The binder covers a patch of a Yersinia 3'-5' exonuclease made up of a strand, an acidic loop and the helix that follows that loop. The binder is a nanobody of 116 residues, numbered sequentially along its chain. All structures and outcomes here are computed, and none has been checked by experiment.

Target sequence: MNNLMIDIETLSQQQNAAIATIAAAFFDPTSGEVGAKFYARLDWEEDIKKGGHFSPNTIKWWLRQSSEARAEIVTDNNEHTCVALTDFYDFIIKHKPENFPLYVWAKSPSFDLAIIREAFVRYSISTAVVWKYWDERDVRTVEAIGKMLGILPRAKAKPTHHAMNDVHDQILAVSSVITRINSEFNLPPFGYEEETK

Starting binder sequence: QVQLQESGGGLVQAGGSLRLSCAASGNTSNINIMGWYRQAPGKEREFVAGISGSDTYYADSVKGRFTISRDNAKNTVYLQMNSLKPEDTAVYYCAARNYETGDRYWGQGTQVTVSS

A model of the two together, with the target as the first chain:
Amino acid sequence: MNNLMIDIETLSQQQNAAIATIAAAFFDPTSGEVGAKFYARLDWEEDIKKGGHFSPNTIKWWLRQSSEARAEIVTDNNEHTCVALTDFYDFIIKHKPENFPLYVWAKSPSFDLAIIREAFVRYSISTAVVWKYWDERDVRTVEAIGKMLGILPRAKAKPTHHAMNDVHDQILAVSSVITRINSEFNLPPFGYEEETK
Amino acid sequence: QVQLQESGGGLVQAGGSLRLSCAASGNTSNINIMGWYRQAPGKEREFVAGISGSDTYYADSVKGRFTISRDNAKNTVYLQMNSLKPEDTAVYYCAARNYETGDRYWGQGTQVTVSS
């Protein structure tokens, strides 16, 4: 599998946001099959001390969420952010295919992937991100196409604000659209591309 | 379930050395990173060191004095503590995390006491 879905929860909407949780799963967009998974709860108090941003608007938003959602980000079962980010990097390296580019998906890359990239810089953890910016993929764009084509319902599922559940929902949405398009055009699996260099 | 067992704590004079060990047992297939935390009396538990593969991370207070290492065949991590100071006196906890679920596992802790 060479497709990775990522979702994060944060204390801010800025690129230097303190990260509360990271969820990721490898998947096949042509079947919806889920492979290796990653989930971490981060010590965002330590992240703020290291330059992670938090905002009053985002704090107020969390205060309005369910007790279950708040309990995932206020917990003694968190991990030191430097250690968790290293484990995430190692997880990606361990499971990514050697012969194909890694395609990384988020809802949206300009939020989730940008914040992760800034966190790697903030902690001086390998500046060589394992994916190229042109290999980033946007769940929102695929969802919009799926809604226009009548493949996806226009009604939204109730959000849980648990990053791993959001990863699974995003995989289902993306794979539903791609599977339908491949069926209509008899195409090879999406995200399977040879290096052009 | 993962079980963590620390050993190697004790009493040592300032400037001395100790080597801590932590053996992991049980279902360790999803354990990539292991590490050490410590808690001094009346203080919160704090990060000391972590290891993932060959990559190591240290709290600023121990960098240059402590070395973490791992024997993957034994599922054991080690903390070599050199140039010990009275400020290093704490209970040292081994920690691991299942990277798939986010579940944290802790050892029972081992006491390190550094006398002046």
């Amino acid at each position: 599998m060479n497709n990775l879905m990522i979702d994060i929860e944060t204390l801010s909407q800025q690129q230097n946001a303190a990260i509360a949780t990271i969820a990721a799963a490898f998947f096949d967009p042509t079947s919806g099959e889920v492979g290796a998974k990653f989930y971490a709860r981060l010590d965002w108090e330590e992240d703020i001390k290291k330059g992670g941003h938090f905002s009053p608007n985002t704090i107020k938003w969390w205060l309005r969420q369910s007790s279950e959602a708040r309990a995932e980000i206020v917990t003694d079962n968190n991990e030191h952010t430097c250690v968790a980010l290293t484990d995430f990097y190692d997880f990606i390296i361990k499971h990514k295919p050697e012969n194909f580019p890694l395609y990384v998906w988020a809802k949206s890359p300009s939020f989730d992937l940008a914040i992760i990239r800034e966190a790697f810089v903030r902690y001086s953890i390998s500046t060589a991100v394992v994916w190229k910016y042109w290999d980033e993929r946007d769940v929102r764009t695929v969802e919009a196409i799926g809604k226009m084509l009548g493949i996806l319902p226009r009604a939204k599922a109730k959000p849980t604000h648990h990053a791993m559940n959001d990863v699974h929902d995003q995989i289902l949405a993306v794979s539903s659209v791609i599977t339908r398009i491949n069926s209509e055009f008899n195409l090879p699996p999406f995200g399977y591309e040879e290096e052009t260099k | 379930q993962v079980q963590l067992q620390e050993s190697g704590g004790g009493l040592v004079q300032a400037g001395g050395s100790l080597r801590l060990s932590c053996a992991a047992s049980g279902n360790t297939s999803n354990i990539n990173i292991m590490g050490w935390y410590r808690q001094a009396p009346g203080k919160e538990r704090e990060f000391v060191a972590g290891i993932s593969g060959s990559d190591t991370y240290y709290a600023d207070s121990v960098k240059g004095r402590f070395t973490i290492s791992r024997d993957n065949a034994k599922n054991t991590v080690y903390l070599q503590m050199n140039s010990l100071k009275p400020e290093d006196t704490a209970v040292y906890y081994c920690a691991a995390r299942n990277y798939e679920t986010g579940d944290r596992y802790w050892g029972q802790g081992t006491q390190v006491t550094v006398s002046s």

The target's strand runs from K37 to R41, its loop from D76 to H80, and its helix includes C82, V83, T86, D87, D90, F91, K94 and H95. The binder's CDR3 lies along the strand and reaches the loop, while CDR1 and CDR2 face the helix. Substitutions are always in the binder, and each mutant is compared with the baseline, the best design so far.

## Mutant 1

Q: Is N32D/T101I/D103G predicted to let the binder engage the target more strongly?

A: No, far less strongly. Binder N32 in CDR1 only grazes target D87, and T101 and D103 in CDR3 only graze the strand, yet the mutant cannot be placed reliably. An aspartate beside target D87 may be repelled, and a glycine may loosen CDR3, but neither is tested alone. The starting design remains the baseline.

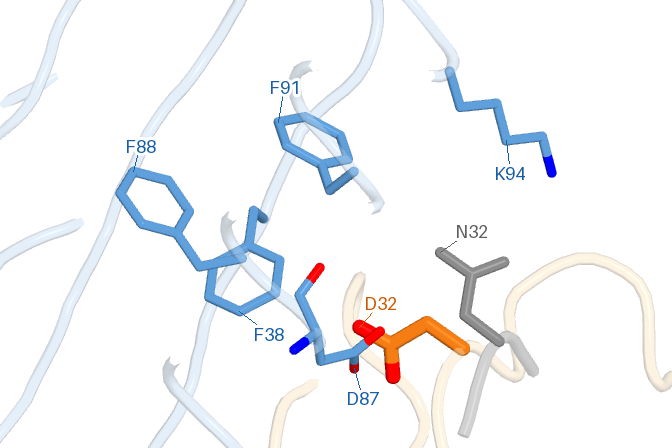
N32D, overlaid on the earlier pose near target D87, F91 and K94, with the old side chain gray, the new one orange and target residues blue. Here and below, any dashes link polar atoms that lie close in one sampled model; a bond that most other predictions lack is treated as absent in the text.

## Mutant 2

Q: Does N32H/Y99L/T101V sacrifice predicted binding strength?

A: Yes, a great deal, and no dependable pose emerges. Binder N32 and T101 are peripheral, but Y99 in CDR3 rests against target F38, F91 and H95 and pairs its backbone with target Y39. Losing that ring is a plausible cause, though the three changes cannot be separated here. The baseline stays.

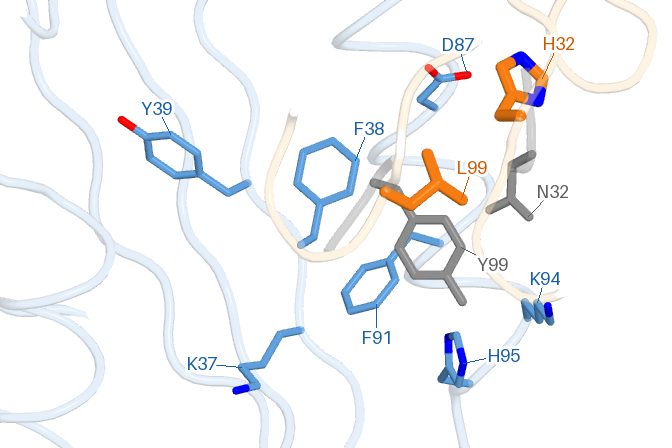
Y99L and N32H, with target F38, D87, F91 and H95.

## Mutant 3

Q: How does S29K/Y99S/G102H rate as a change to predicted binding?

A: Very harmful, most likely, and the mutant is dropped. Its position on the target is uncertain, so any explanation is inference. Serine is too small to cover target F38 and F91. Histidine adds bulk where binder G102 hydrogen-bonds to target Y39 and R41 through its backbone, and K29 in CDR1 brings a positive charge near target K94.

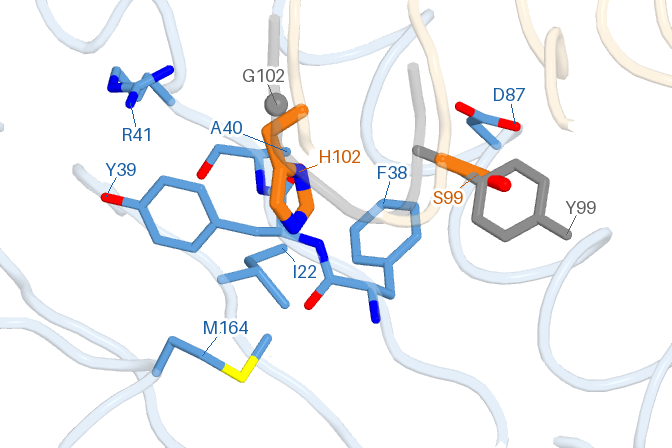
G102H and Y99S, overlaid on the earlier pose beside target F38, Y39 and R41.

## Mutant 4

Q: What is the verdict on Y57F: tighter, looser or the same predicted binding?

A: Tighter. Binder Y57 in CDR2 lies against target C82 and T86 and hydrogen-bonds to T86. Phenylalanine gives up that bond, keeps both packing partners and adds target V83. This largely nonpolar stretch of helix seems to suit a plain ring. Elsewhere, binder N32 settles against target D87, and binder W106 bonds to target N77. Y57F enters the baseline.

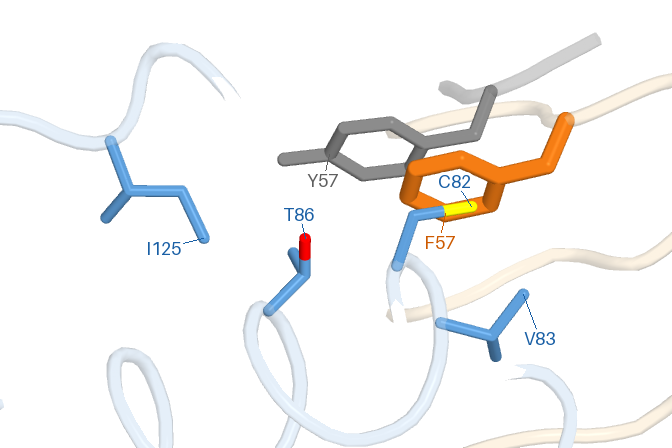
Y57F, with target C82, V83 and T86.

## Mutant 5

Q: Should F57M/G102E make the modelled binder engage more strongly?

A: No, less strongly. Binder M57 touches the same helix residues as F57, and E102 adds strand packing and a salt bridge with target R41. However, binder N32, I33 and R104 lose packing against target D87, E79 and N77, respectively. The new side chains may shift the fit at a cost the salt bridge cannot repay. Neither is kept.

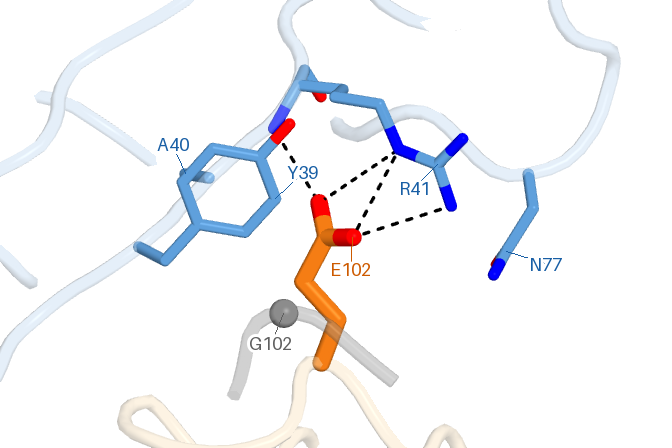
G102E, with target Y39, A40 and R41.

## Mutant 6

Q: Does S52D/G102N/R104L give up computed binding strength?

A: Yes, heavily, leaving no trustworthy pose. Binder S52 in CDR2 hydrogen-bonds to target D90, so an aspartate there would bring like charges together. Leucine cannot reproduce the salt bridge from binder R104 to target E79, and asparagine may crowd the strand at binder position 102. Any of these could contribute. The baseline is unchanged.

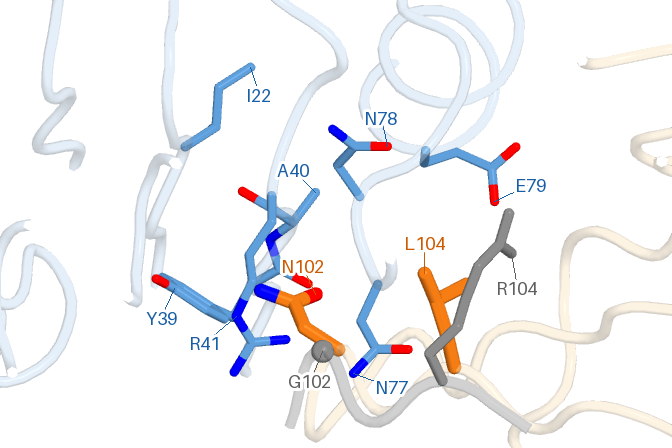
R104L and G102N, overlaid on the earlier pose near target Y39, R41, N77 and E79.

## Mutant 7

Q: How should F57Q/T101I be rated for expected binding?

A: Very harmful, most likely. Binder Q57 hydrogen-bonds to target T86 but packs only against C82, giving up the ring's cover of V83 and T86. Binder I101 remains as marginal as threonine. A new salt bridge from binder D103 to target R41 does not rescue the mutant. Lost nonpolar cover is a reasonable, unproven explanation. Both substitutions are discarded.

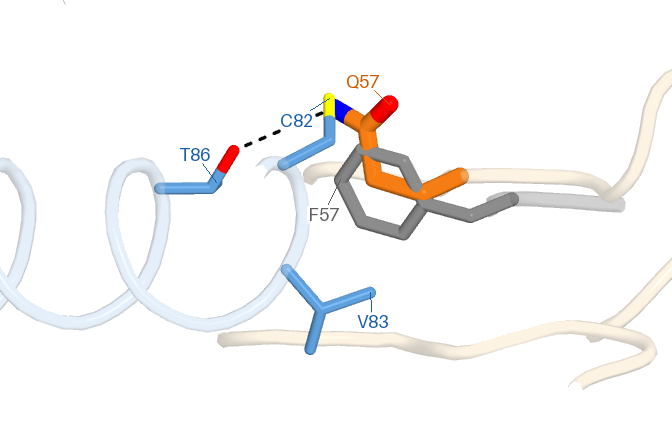
F57Q, with target C82, V83 and T86.

## Mutant 8

Q: Is binding with S52A/R97H predicted to be tighter, looser or the same?

A: Tighter. Binder A52 still packs against target T86 but loses the hydrogen bond to D90. In CDR3, H97 keeps arginine's bond to the target Y39 backbone and its contact with A40, and trades the D87 salt bridge for packing against E79. A compact ring may fit better between strand and helix, although the contacts do not clearly explain the gain and the credit belongs to the pair. Both join the baseline.

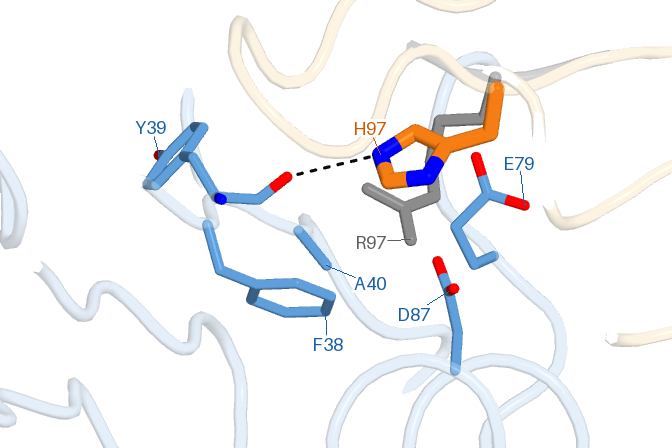
R97H, with target Y39, A40, E79 and D87.

## Mutant 9

Q: Will Y99L strengthen the binder's modelled hold on the target?

A: No, it weakens it sharply, and no convincing pose remains. This substitution stands alone, so leucine is enough to cause the loss. It presumably fails to reproduce the fit of binder Y99 against target F38, F91 and H95, which may also support the backbone pairing with target Y39. Tyrosine stays.

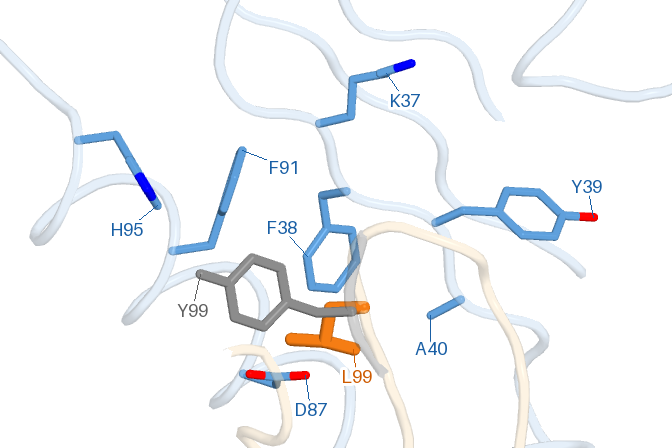
Y99L, overlaid on the earlier pose beside target F38, F91 and H95.

## Mutant 10

Q: Does F57R/H97N/Y99E cost predicted binding strength?

A: Yes, a large amount, and the complex cannot be modelled with confidence. Charged side chains replace the binder rings that cover target C82 and V83 and target F38 and F91, which probably suits neither patch. Asparagine also shortens the side chain that bonds to the target Y39 backbone. The baseline holds.

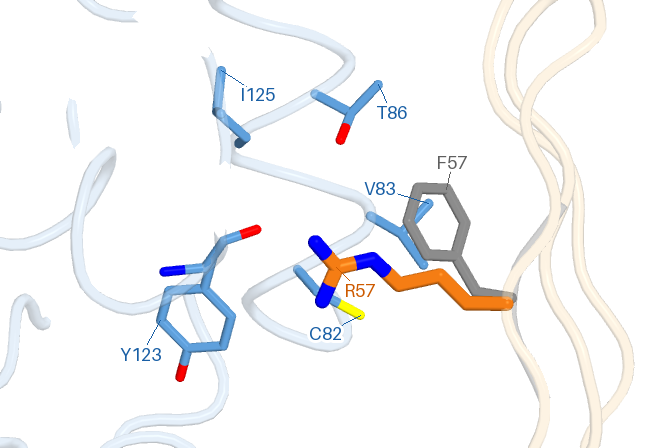
F57R, overlaid on the earlier pose near target C82, V83 and T86.

## Mutant 11

Q: How does I33S/N98D/R104M rate for computed binding?

A: Beneficial, most likely. In CDR1, serine replaces isoleucine's packing with hydrogen bonds to target E79 and D87, a sensible match for two carboxylates. Binder M104 loses the E79 salt bridge but lies along target N77, N78 and E79, with a backbone bond to N77. Binder position 98 hardly touches target Y39 before or after, while binder H97 gains contact with target F38. No one substitution can claim the gain, and all three are carried forward.

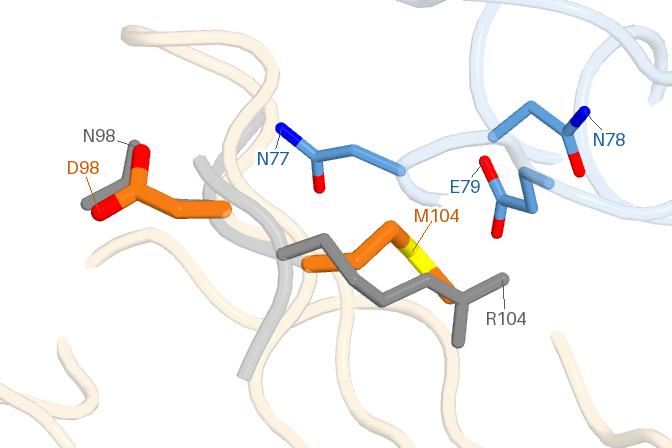
R104M and N98D, with target N77, N78 and E79.

## Mutant 12

Q: What is the prediction for G53S/G102Q/D103L: tighter, looser or the same?

A: Much looser. Binder positions 53, in CDR2, and 103 remain at the fringe. Binder Q102 packs against target Y39 and keeps the bond to R41, but loses glycine's backbone pairing with Y39. Binder H97 also slips off target F38. A disturbed fit along the strand may be responsible. The mutant is set aside.

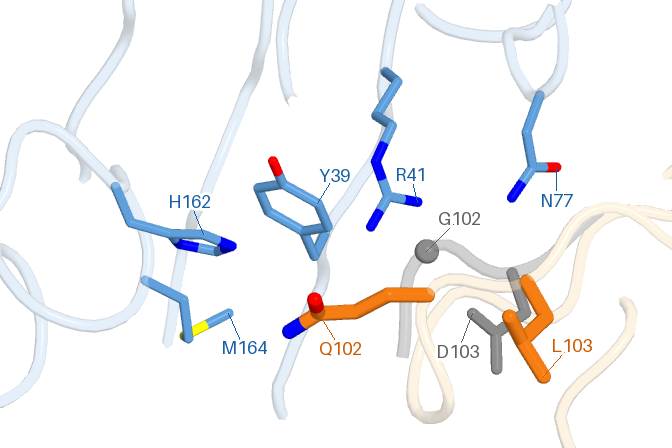
G102Q and D103L, with target Y39, R41 and N77.

## Mutant 13

Q: Is F57M/G102R/D103E expected to engage the target more strongly?

A: No, far less strongly. Binder M57 retains the helix contacts, and R102 reaches target H162 with a hydrogen bond. But the backbone pairing at binder position 102 with target Y39 disappears, binder H97 leaves target F38, and E103 finds no stable partner. Arginine may also be unwelcome beside target R41. The baseline stands.

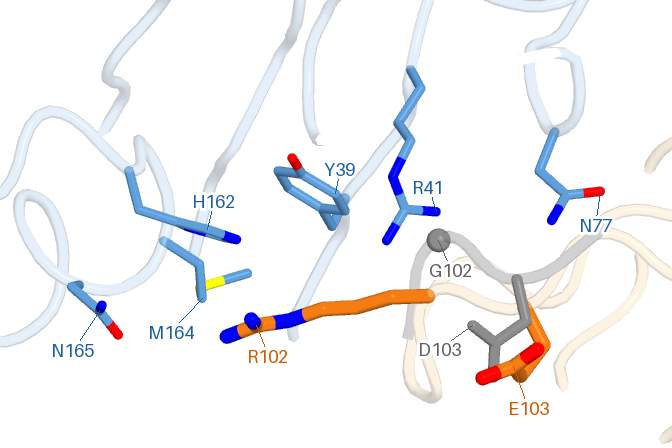
G102R and D103E, with target Y39, R41 and H162.

## Mutant 14

Q: Does F57Y/H97N/Y99I sacrifice modelled binding strength?

A: No, strength is roughly preserved. Binder Y57 trades target V83 for a bond to T86, and N97 keeps only histidine's packing against target E79. Binder I99 covers target F38, F91 and D87 and retains the backbone pairing with Y39. The contacts do not explain why the losses cost so little. Isoleucine's branching favors strand geometry, which might distinguish it from leucine, though the surrounding sequence differs too. With no clear gain, the baseline stays.

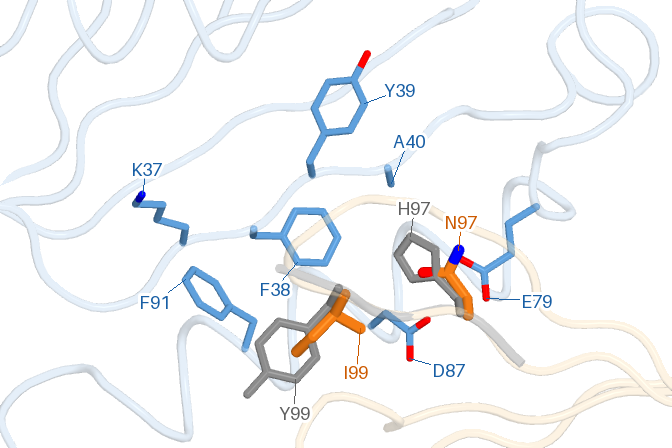
Y99I and H97N, with target F38, Y39, E79 and F91.

## Mutant 15

Q: What rating does F57L/G102D earn for predicted binding?

A: Harmful, most likely. Binder L57 keeps all of phenylalanine's helix partners, and D102 forms a salt bridge with target R41. Yet the glycine's backbone pairing with target Y39 is lost, as is binder H97's bond to Y39. Once more, a new charge pair does not seem to make up for a disturbed fit. Neither substitution is kept.

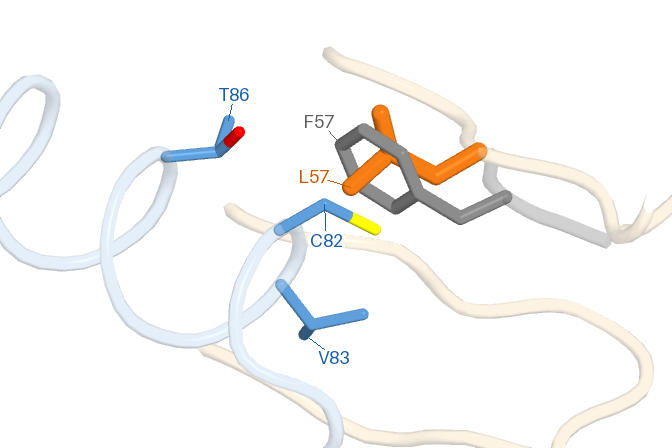
F57L, with target C82, V83 and T86.

## What the target wants

The best design is mutant 11, which carries I33S/S52A/Y57F/R97H/N98D/R104M. It has a confidently modelled interface and is predicted to bind far better than the starting design.

Final binder sequence: QVQLQESGGGLVQAGGSLRLSCAASGNTSNINSMGWYRQAPGKEREFVAGIAGSDTFYADSVKGRFTISRDNAKNTVYLQMNSLKPEDTAVYYCAAHDYETGDMYWGQGTQVTVSS

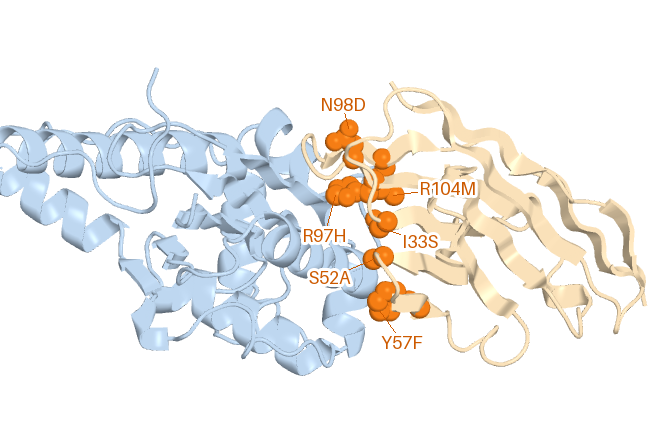
The final complex, with the target pale blue, the binder pale orange and side chains that differ from the start as orange spheres.

Along the target strand, the predictions favor backbone pairing with Y39 from binder positions 99 and 102. Position 99 is best left as tyrosine against target F38, F91 and H95. Isoleucine is tolerated in one combination, but leucine alone is very damaging. Glycine is favored at 102: every mutant replacing it fares worse, although each carries other changes too.

On the helix, the predictions favor phenylalanine at binder position 57 over target C82, V83 and T86, with F47 and a small A52 nearby. Around target E79 and D87, they favor compact hydrogen-bonding side chains, as in binder N32, S33 and H97, with M104 lying along the loop. The gains at 33, 52, 97 and 104 come only from combinations.

The predictions argue against charged or strongly polar side chains on the nonpolar patches, and more tentatively against new acids facing target D87 or D90. They also discourage adding a salt bridge at the expense of the fit along the strand.